Stepwise mutation of a minibinder against an AraC family transcriptional regulator from Sapientia aquatica

Target sequence: MGAPMQTELKRMQTFRVAGLAVRTKNSDEFDPTKAQIPNLWNAVFTTKALEKIPNQPVSKAVYAVYSHYESDASGEYDLTVGALIDEPSSEFRYVDICPGDYLVFQARGELPAALIQTWGKIWAYFVQRPELVRSFQTDFEHYVGAQAVDVYIGITSNT

Starting binder sequence: FDFEKIYKIAKSKPKVEKIASILKNKYKGDKEKFEKVFDKFLKKLLDTDDDDDIEKLLEEVLKQ

A model of the two together, with the target as the first chain:
């Protein structure tokens, strides 16, 4: 980890992402016979799920939301891949972003490397700063463009 | 979005997190050792699609 990672503190209001979801844990994802996340993304692409989500805002950005953590990164969690919706839908599973403080990490450059490196730098960032405590409520990736993903990590706050 | 790129991210992110968690426990309190060893895994993960190479490196590290 060379140069310092740039990050921004943002206070987020709740918003809703609707799409396809799985419940998994990282130990299962490390095992290719149990992994579900690659299949989730494959289902998103092959079923064209993002095109079918109603009430999307004009931007139609893709979100991947990690939620419902059993504990921390080592436990079970949900992953929802989908789009922002303005109003509730009875047709799609959805997740609400926990309102609160987030550290934002920008992945810029060629994918997949830029995003994989960014996740690695995020872990190193928190190892170096043990006073920062992840909330493990919701975390998310906002796919801004072909070479741009913003990663939001929820943290506990003094306020 | 390129499906192949997203598929690689989906396969890799859980591996990054599991490796980081294991190394954090192994090198508890030694931030420099954590970073040095973790950087080897990140480089390996970016250079290869072969999970056997990653598992072999992890076995070698855990034996030390």
């Amino acid at each position: 980890m060379g140069a310092p990672m740039q990050t921004e503190l943002k206070r987020m209001q709740t918003f809703r992402v609707a799409g396809l979801a799985v419940r998994t844990k990282n130990s299962d994802e490390f095992d290719p016979t149990k992994a579900q996340i690659p299949n989730l993304w494959n289902a998103v692409f092959t079923t064209k799920a993002l095109e079918k989500i109603p009430n999307q805002p004009v931007s139609k950005a893709v979100y991947a939301v990690y939620s419902h953590y059993e504990s921390d990164a080592s436990g079970e969690y949900d992953l929802t891949v989908g789009a922002l919706i303005d109003e509730p839908s009875s047709e799609f599973r959805y997740v609400d972003i926990c309102p609160g403080d987030y550290l934002v990490f920008q992945a810029r450059g060629e994918l997949p490397a830029a995003l994989i490196q960014t996740w690695g730098k995020i872990w190193a960032y928190f190892v170096q700063r043990p006073e920062l405590v992840r909330s493990f409520q919701t975390d998310f990736e906002h796919y801004v463009g072909a070479q741009a993903v913003d990663v939001y990590i929820g943290i506990t706050s003094n306020t | 979005f390129d499906f192949e790129k997203i598929y690689k991210i989906a396969k890799s992110k859980p591996k990054v997190e599991k490796i980081a968690s294991i190394l954090k426990n192994k090198y508890k309190g030694d931030k420099e050792k954590f970073e040095k060893v973790f950087d080897k895994f990140l480089k390996k993960l970016l250079d290869t699609d072969d999970d056997d190479d990653i598992e072999k490196l992890l076995e070698e590290v855990l034996k030390q």

Every structure and binding outcome described here is a computational prediction, not a measurement.

In step 1, the binder carrying A10N and D51T should bind the target far less tightly than the parent sequence, here the starting design. A10, in the binder's first helix, rests against target I37 and P38, whereas N10 keeps only I37, and binder K11 also loses P38. Position 51, in the third helix, has no stable contact with either side chain. A larger, polar residue may fit poorly against this nonpolar patch, although the mutations are not separated.

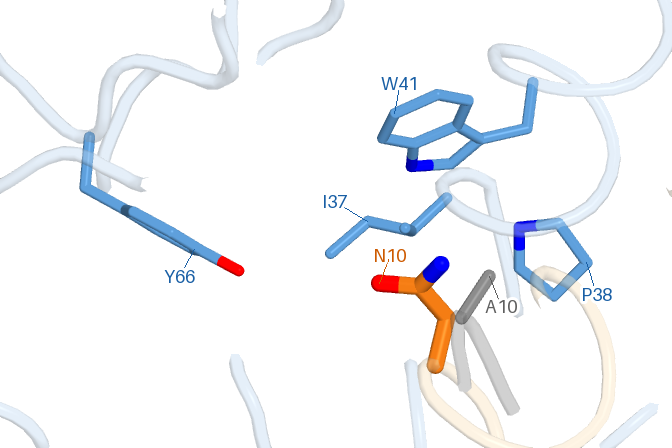
A10N with target I37, P38, W41 and Y66, showing the old side chain in gray, the new one in orange and target residues in blue. Each close-up shows one of several predicted models, with close polar atoms joined by dashes; the discussion ignores those that don't recur across predictions.

In step 2, predicted binding by the K13M variant trails far behind that of the parent sequence. K13, in the first helix, lies against target Y66 and W119. Methionine retains only W119, and binder E17 loses its hydrogen bond to target W123. Lysine can offer aromatic rings both a hydrocarbon chain and a positive charge, and methionine's lack of that charge may matter.

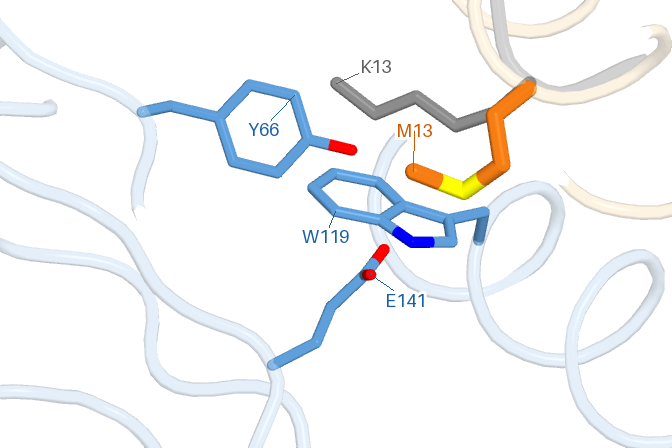
K13M with target Y66, W119 and E141.

In step 3, our model estimates that F1H diminishes binding. At the binder's N-terminus, F1 sits against target F45, V62 and Y143, while histidine makes no lasting contact. Binder I6 also loses target Y143. This hydrophobic patch appears to suit a phenyl ring better than a smaller, more polar imidazole.

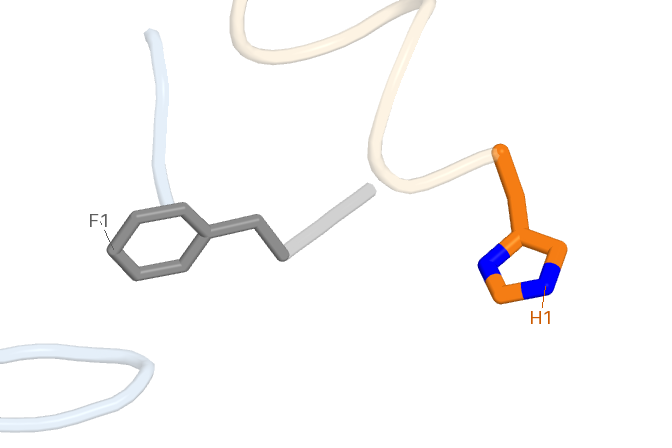
F1H, with the old binder laid onto the new pose and no target residue close enough to draw.

In step 4, much weaker binding is computed for V16Q. V16, in the first helix, only grazes target I116, W119 and G120. Glutamine contacts W119 and hydrogen-bonds to the backbone of I116 and G120, but binder A10 loses target I37 and P38, and the salt bridge from binder K5 to target E110 disappears. The longer side chain may gain its bonds by displacing the rest of the helix.

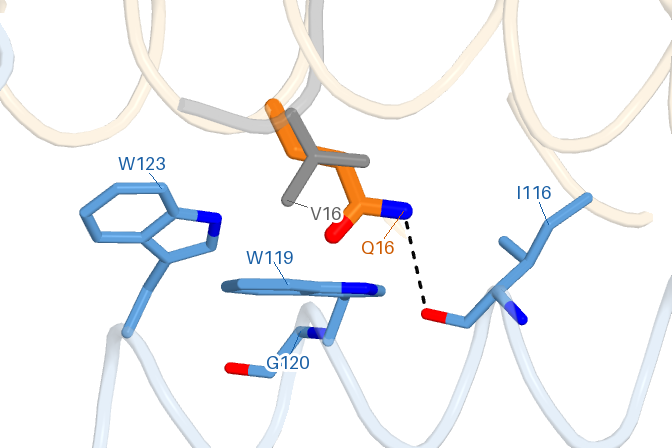
V16Q with target I116, W119, G120 and W123.

In step 5, the K13H variant should bind far less tightly than the parent sequence. Histidine touches target Y66 and W119 just as lysine does, so the contacts do not explain the drop. Like methionine, however, histidine is mostly uncharged at neutral pH, which is consistent with a preference for a positive charge here.

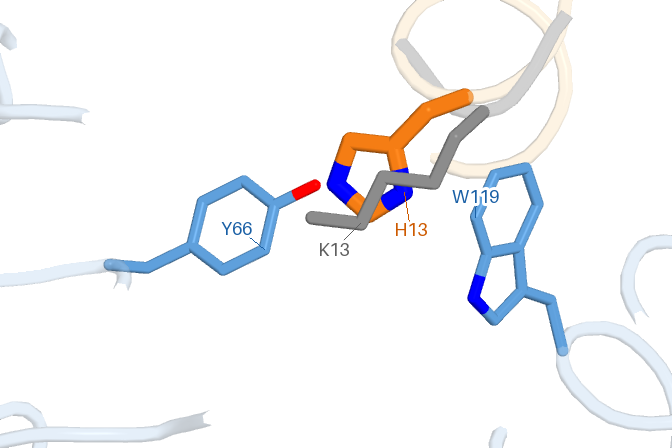
K13H with target Y66 and W119.

In step 6, modelled binding by the variant with E17K and A20Q falls far short of that of the parent sequence. Both positions face target W123 from the first helix, and E17 hydrogen-bonds to it and to target N26. The variant cannot be placed reliably, so its contacts are unknown. Lysine cannot accept those hydrogen bonds and glutamine needs more room than alanine, so either could be responsible.

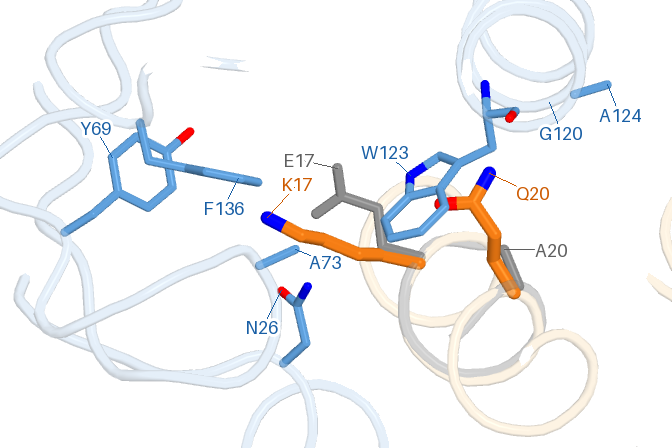
E17K and A20Q, laid onto the earlier design's pose, with target residues including N26, A73, W123 and A124.

In step 7, our model estimates that K5I reduces binding. Near the start of the first helix, K5 leans on target L111 and P112 and forms a salt bridge with target E110. Isoleucine preserves the nonpolar contacts but not the bridge, and binder E17 loses its hydrogen bond to target W123. The charge pair probably adds something that packing alone does not.

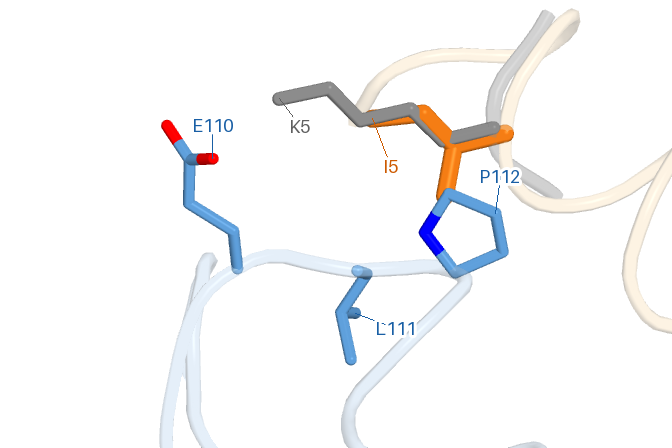
K5I with target E110, L111 and P112.

In step 8, the computed result for K13E is much weaker binding. Lysine's contacts with target Y66 and W119 give way to an uncertain pose from which no contacts can be read. A carboxylate is plausibly a poor partner for these electron-rich rings, again pointing to the importance of charge.

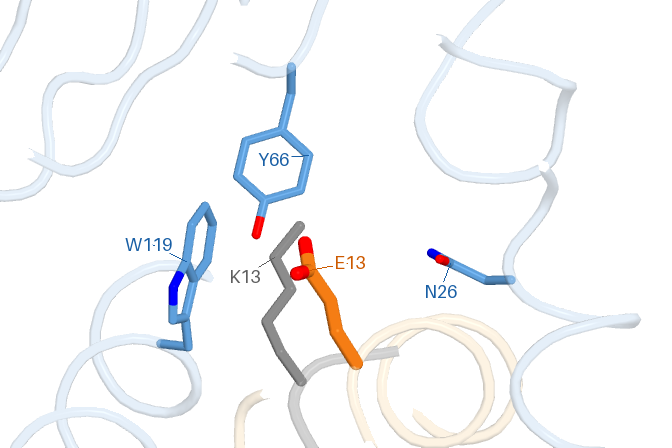
K13E, laid onto the earlier design's pose, with target N26, Y66 and W119.

In step 9, the I19E variant should bind much more weakly than the parent sequence. I19, in the first helix, contacts target F30, and with glutamate the model finds no dependable arrangement of the complex. Replacing a branched hydrocarbon with a charge may disturb packing against that ring, or within the binder itself.

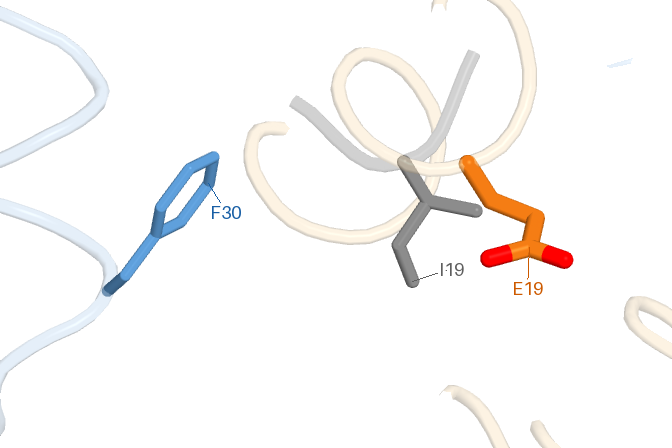
I19E with target F30.

In step 10, predicted binding by the K15M variant lags far behind that of the parent sequence. Both side chains reach target F30 from the first helix. Elsewhere, binder K5 loses its salt bridge to target E110, I9 loses target L111 and K11 loses target P38, while binder K8 and P14 gain contacts. This suggests a shifted helix, though the local contacts do not show why.

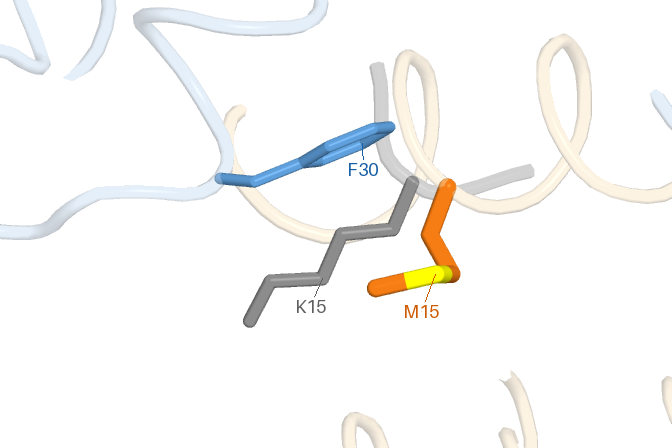
K15M with target F30.

In step 11, our model estimates that F3H and K13T together sharply diminish binding. Binder F3 touches target N42 and F45, and histidine keeps only F45. T13 keeps target W119 but loses Y66. The result fits the other replacements that remove the positive charge of K13, so it says little about F3H alone.

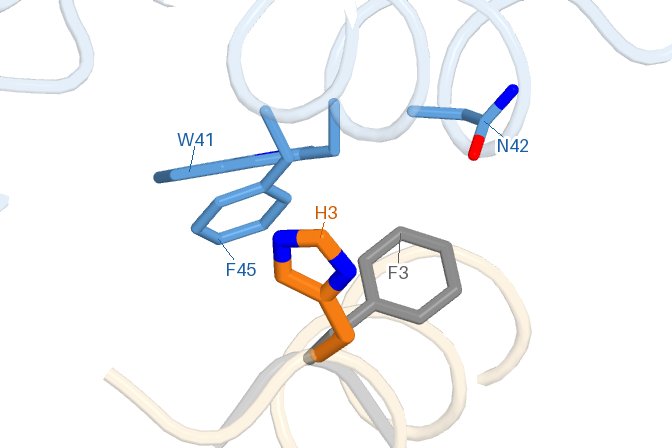
F3H with target W41, N42 and F45.

In step 12, tighter binding is computed for E17D. Aspartate retains glutamate's packing and hydrogen bond with target W123 but gives up the bond to target N26. Binder I9 gains target W119, and binder K31 gains target V127. The shorter acid may let the binder settle closer while still accepting a hydrogen bond from the indole. This variant becomes the parent sequence.

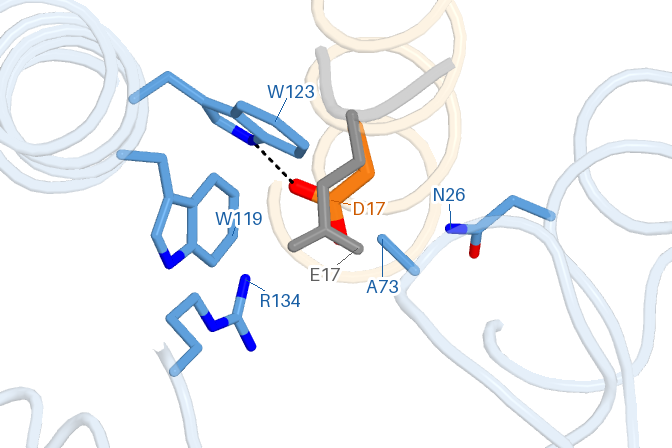
E17D with target N26, A73, W119, W123 and R134.

In step 13, the I19R variant should bind far less tightly than the new parent sequence. Arginine still contacts target F30, and binder K31 loses target V127, which hardly accounts for so large a drop. Since both charges fare badly at position 19, a compact nonpolar side chain seems to be preferred.

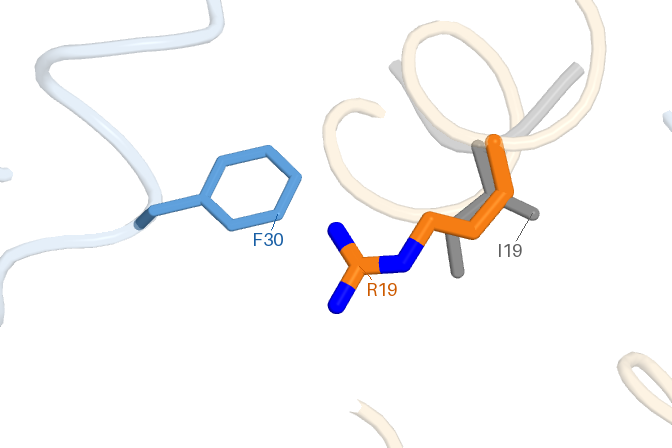
I19R with target F30.

In step 14, predicted binding by the variant with L46I and D51V resembles that of the parent sequence. In the binder's second helix, isoleucine meets target A113, I116 and Q117 as leucine does, while position 51 remains without a stable contact. Binder D17 gains a hydrogen bond to target N26 with no evident benefit. The similar hydrophobes appear interchangeable in this pairing, and neither mutation is kept.

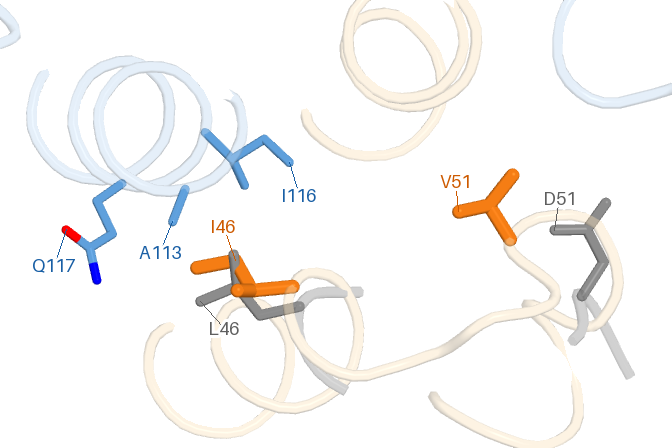
L46I and D51V with target A113, I116 and Q117.

In step 15, our model estimates that K11L with D51V leaves binding essentially unchanged. Leucine takes over the contact of binder K11 with target P38, suggesting that a hydrocarbon chain suffices there. V51 now reaches target F30, whereas binder I9 loses target W119. The exchange brings no net gain, and the parent sequence is retained.

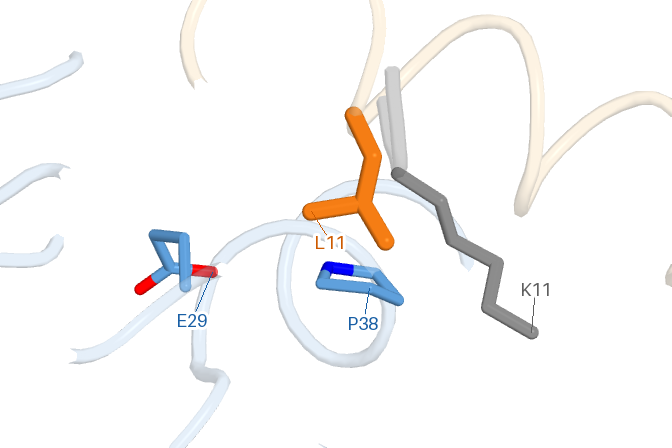
K11L with target E29 and P38.

In step 16, roughly unaltered binding is computed for S21I. Serine, in the first helix, only brushes target A73 and W123, while isoleucine packs against both and against target S74. Binder F1 meanwhile loses target V62. Extra nonpolar contact at this site apparently offers little overall, and the mutation is not adopted.

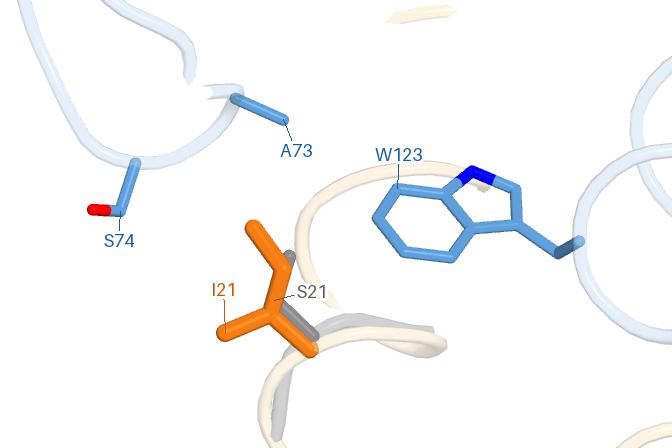
S21I with target A73, S74 and W123.

In step 17, the F38L variant should bind more tightly than the parent sequence. F38, in the second helix, lies against target G120 and W123, and leucine touches only G120. Binder L46 trades target Q117 for P112, while binder E35 and L42 lose packing with target Q128 and G120, respectively. Added contact therefore cannot explain the gain, but a smaller hydrophobe may seat more easily over the glycine. F38L joins E17D in the parent sequence.

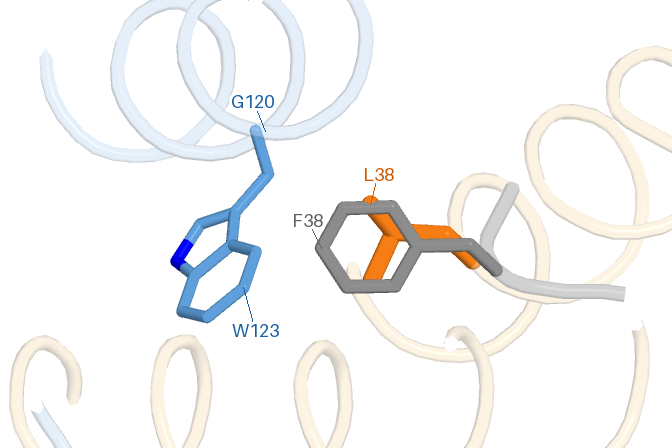
F38L with target G120 and W123.

In step 18, modelled binding by the variant with I6E and A20Y is far below that of the parent sequence. Binder I6 nestles among target W41, F45 and Y143, and glutamate loses F45 while gaining a hydrogen bond to Y143. Y20 extends alanine's contact with target W123 to V127, but binder I19 loses target F30 and binder F34 loses W123. Charge in an aromatic pocket, crowding at position 20, or both may outweigh the new contacts.

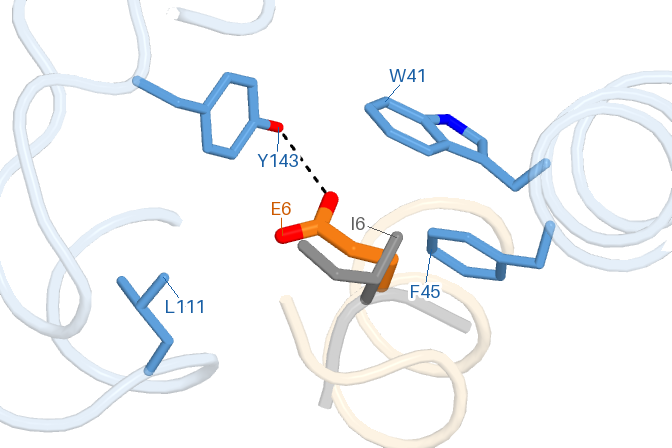
I6E with target W41, F45, L111 and Y143.

In step 19, our model estimates that Y7Q and K31P together boost binding. Glutamine keeps tyrosine's contact with target P38 and adds a hydrogen bond to its backbone. Binder A10 gains P38, though binder I6 loses target Y143. P31 keeps lysine's contact with target Q128 but not V127. The new bond may help, as may proline's rigidity near the start of the second helix, but neither mutation is tested alone. Both are kept.

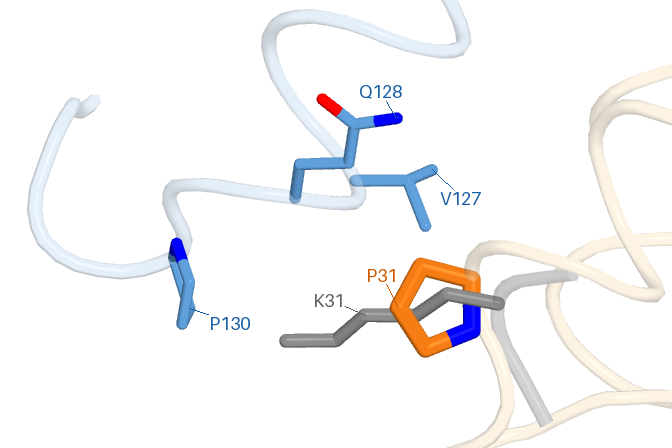
K31P with target V127, Q128 and P130.

The best design overall carries Y7Q, E17D, K31P and F38L. Its interface is modelled with confidence, and it is predicted to bind far more tightly than the starting design.

Final binder sequence: FDFEKIQKIAKSKPKVDKIASILKNKYKGDPEKFEKVLDKFLKKLLDTDDDDDIEKLLEEVLKQ

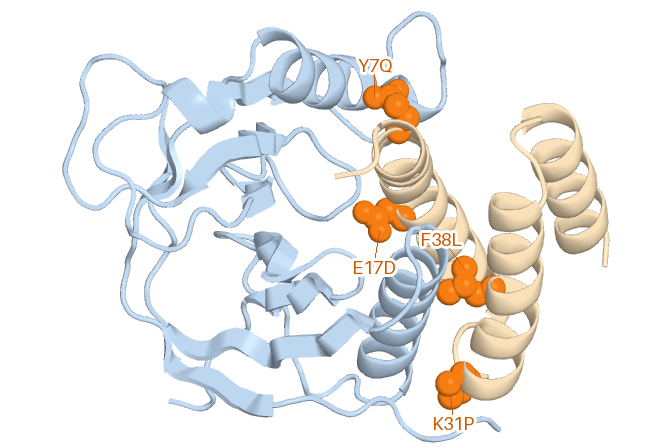
The final complex, with the target in pale blue, the binder in pale orange and side chains that differ from the start as orange spheres.

The predictions favor a binder whose first helix and N-terminus carry most of the interface. They favor phenylalanine at binder position 1 against target F45, V62 and Y143, lysine at 5 for target E110, lysine at 13 against target Y66 and W119, and a short acid at 17 for target W123. Target F30 is best served, among the residues tried, by lysine at 15 and isoleucine at 19, and valine outperforms glutamine at 16. Paired mutations more tentatively support a hydrophobe at 6, alanine at 10 and 20, and glutamine at 7 with proline at 31. On the second helix, leucine is preferred to phenylalanine at 38, over target G120.

The predictions disfavor removing the positive charge at binder positions 5, 13 or 15, placing a charge at 19, and probably enlarging the small residues at 10, 16 and 20. The hydrophobic replacements tried at 11, 21, 46 and 51 appear tolerated but bring no computed gain. Added contacts and hydrogen bonds are not reliably rewarded, and the predictions favor side chains that fit without dislodging the rest of the first helix.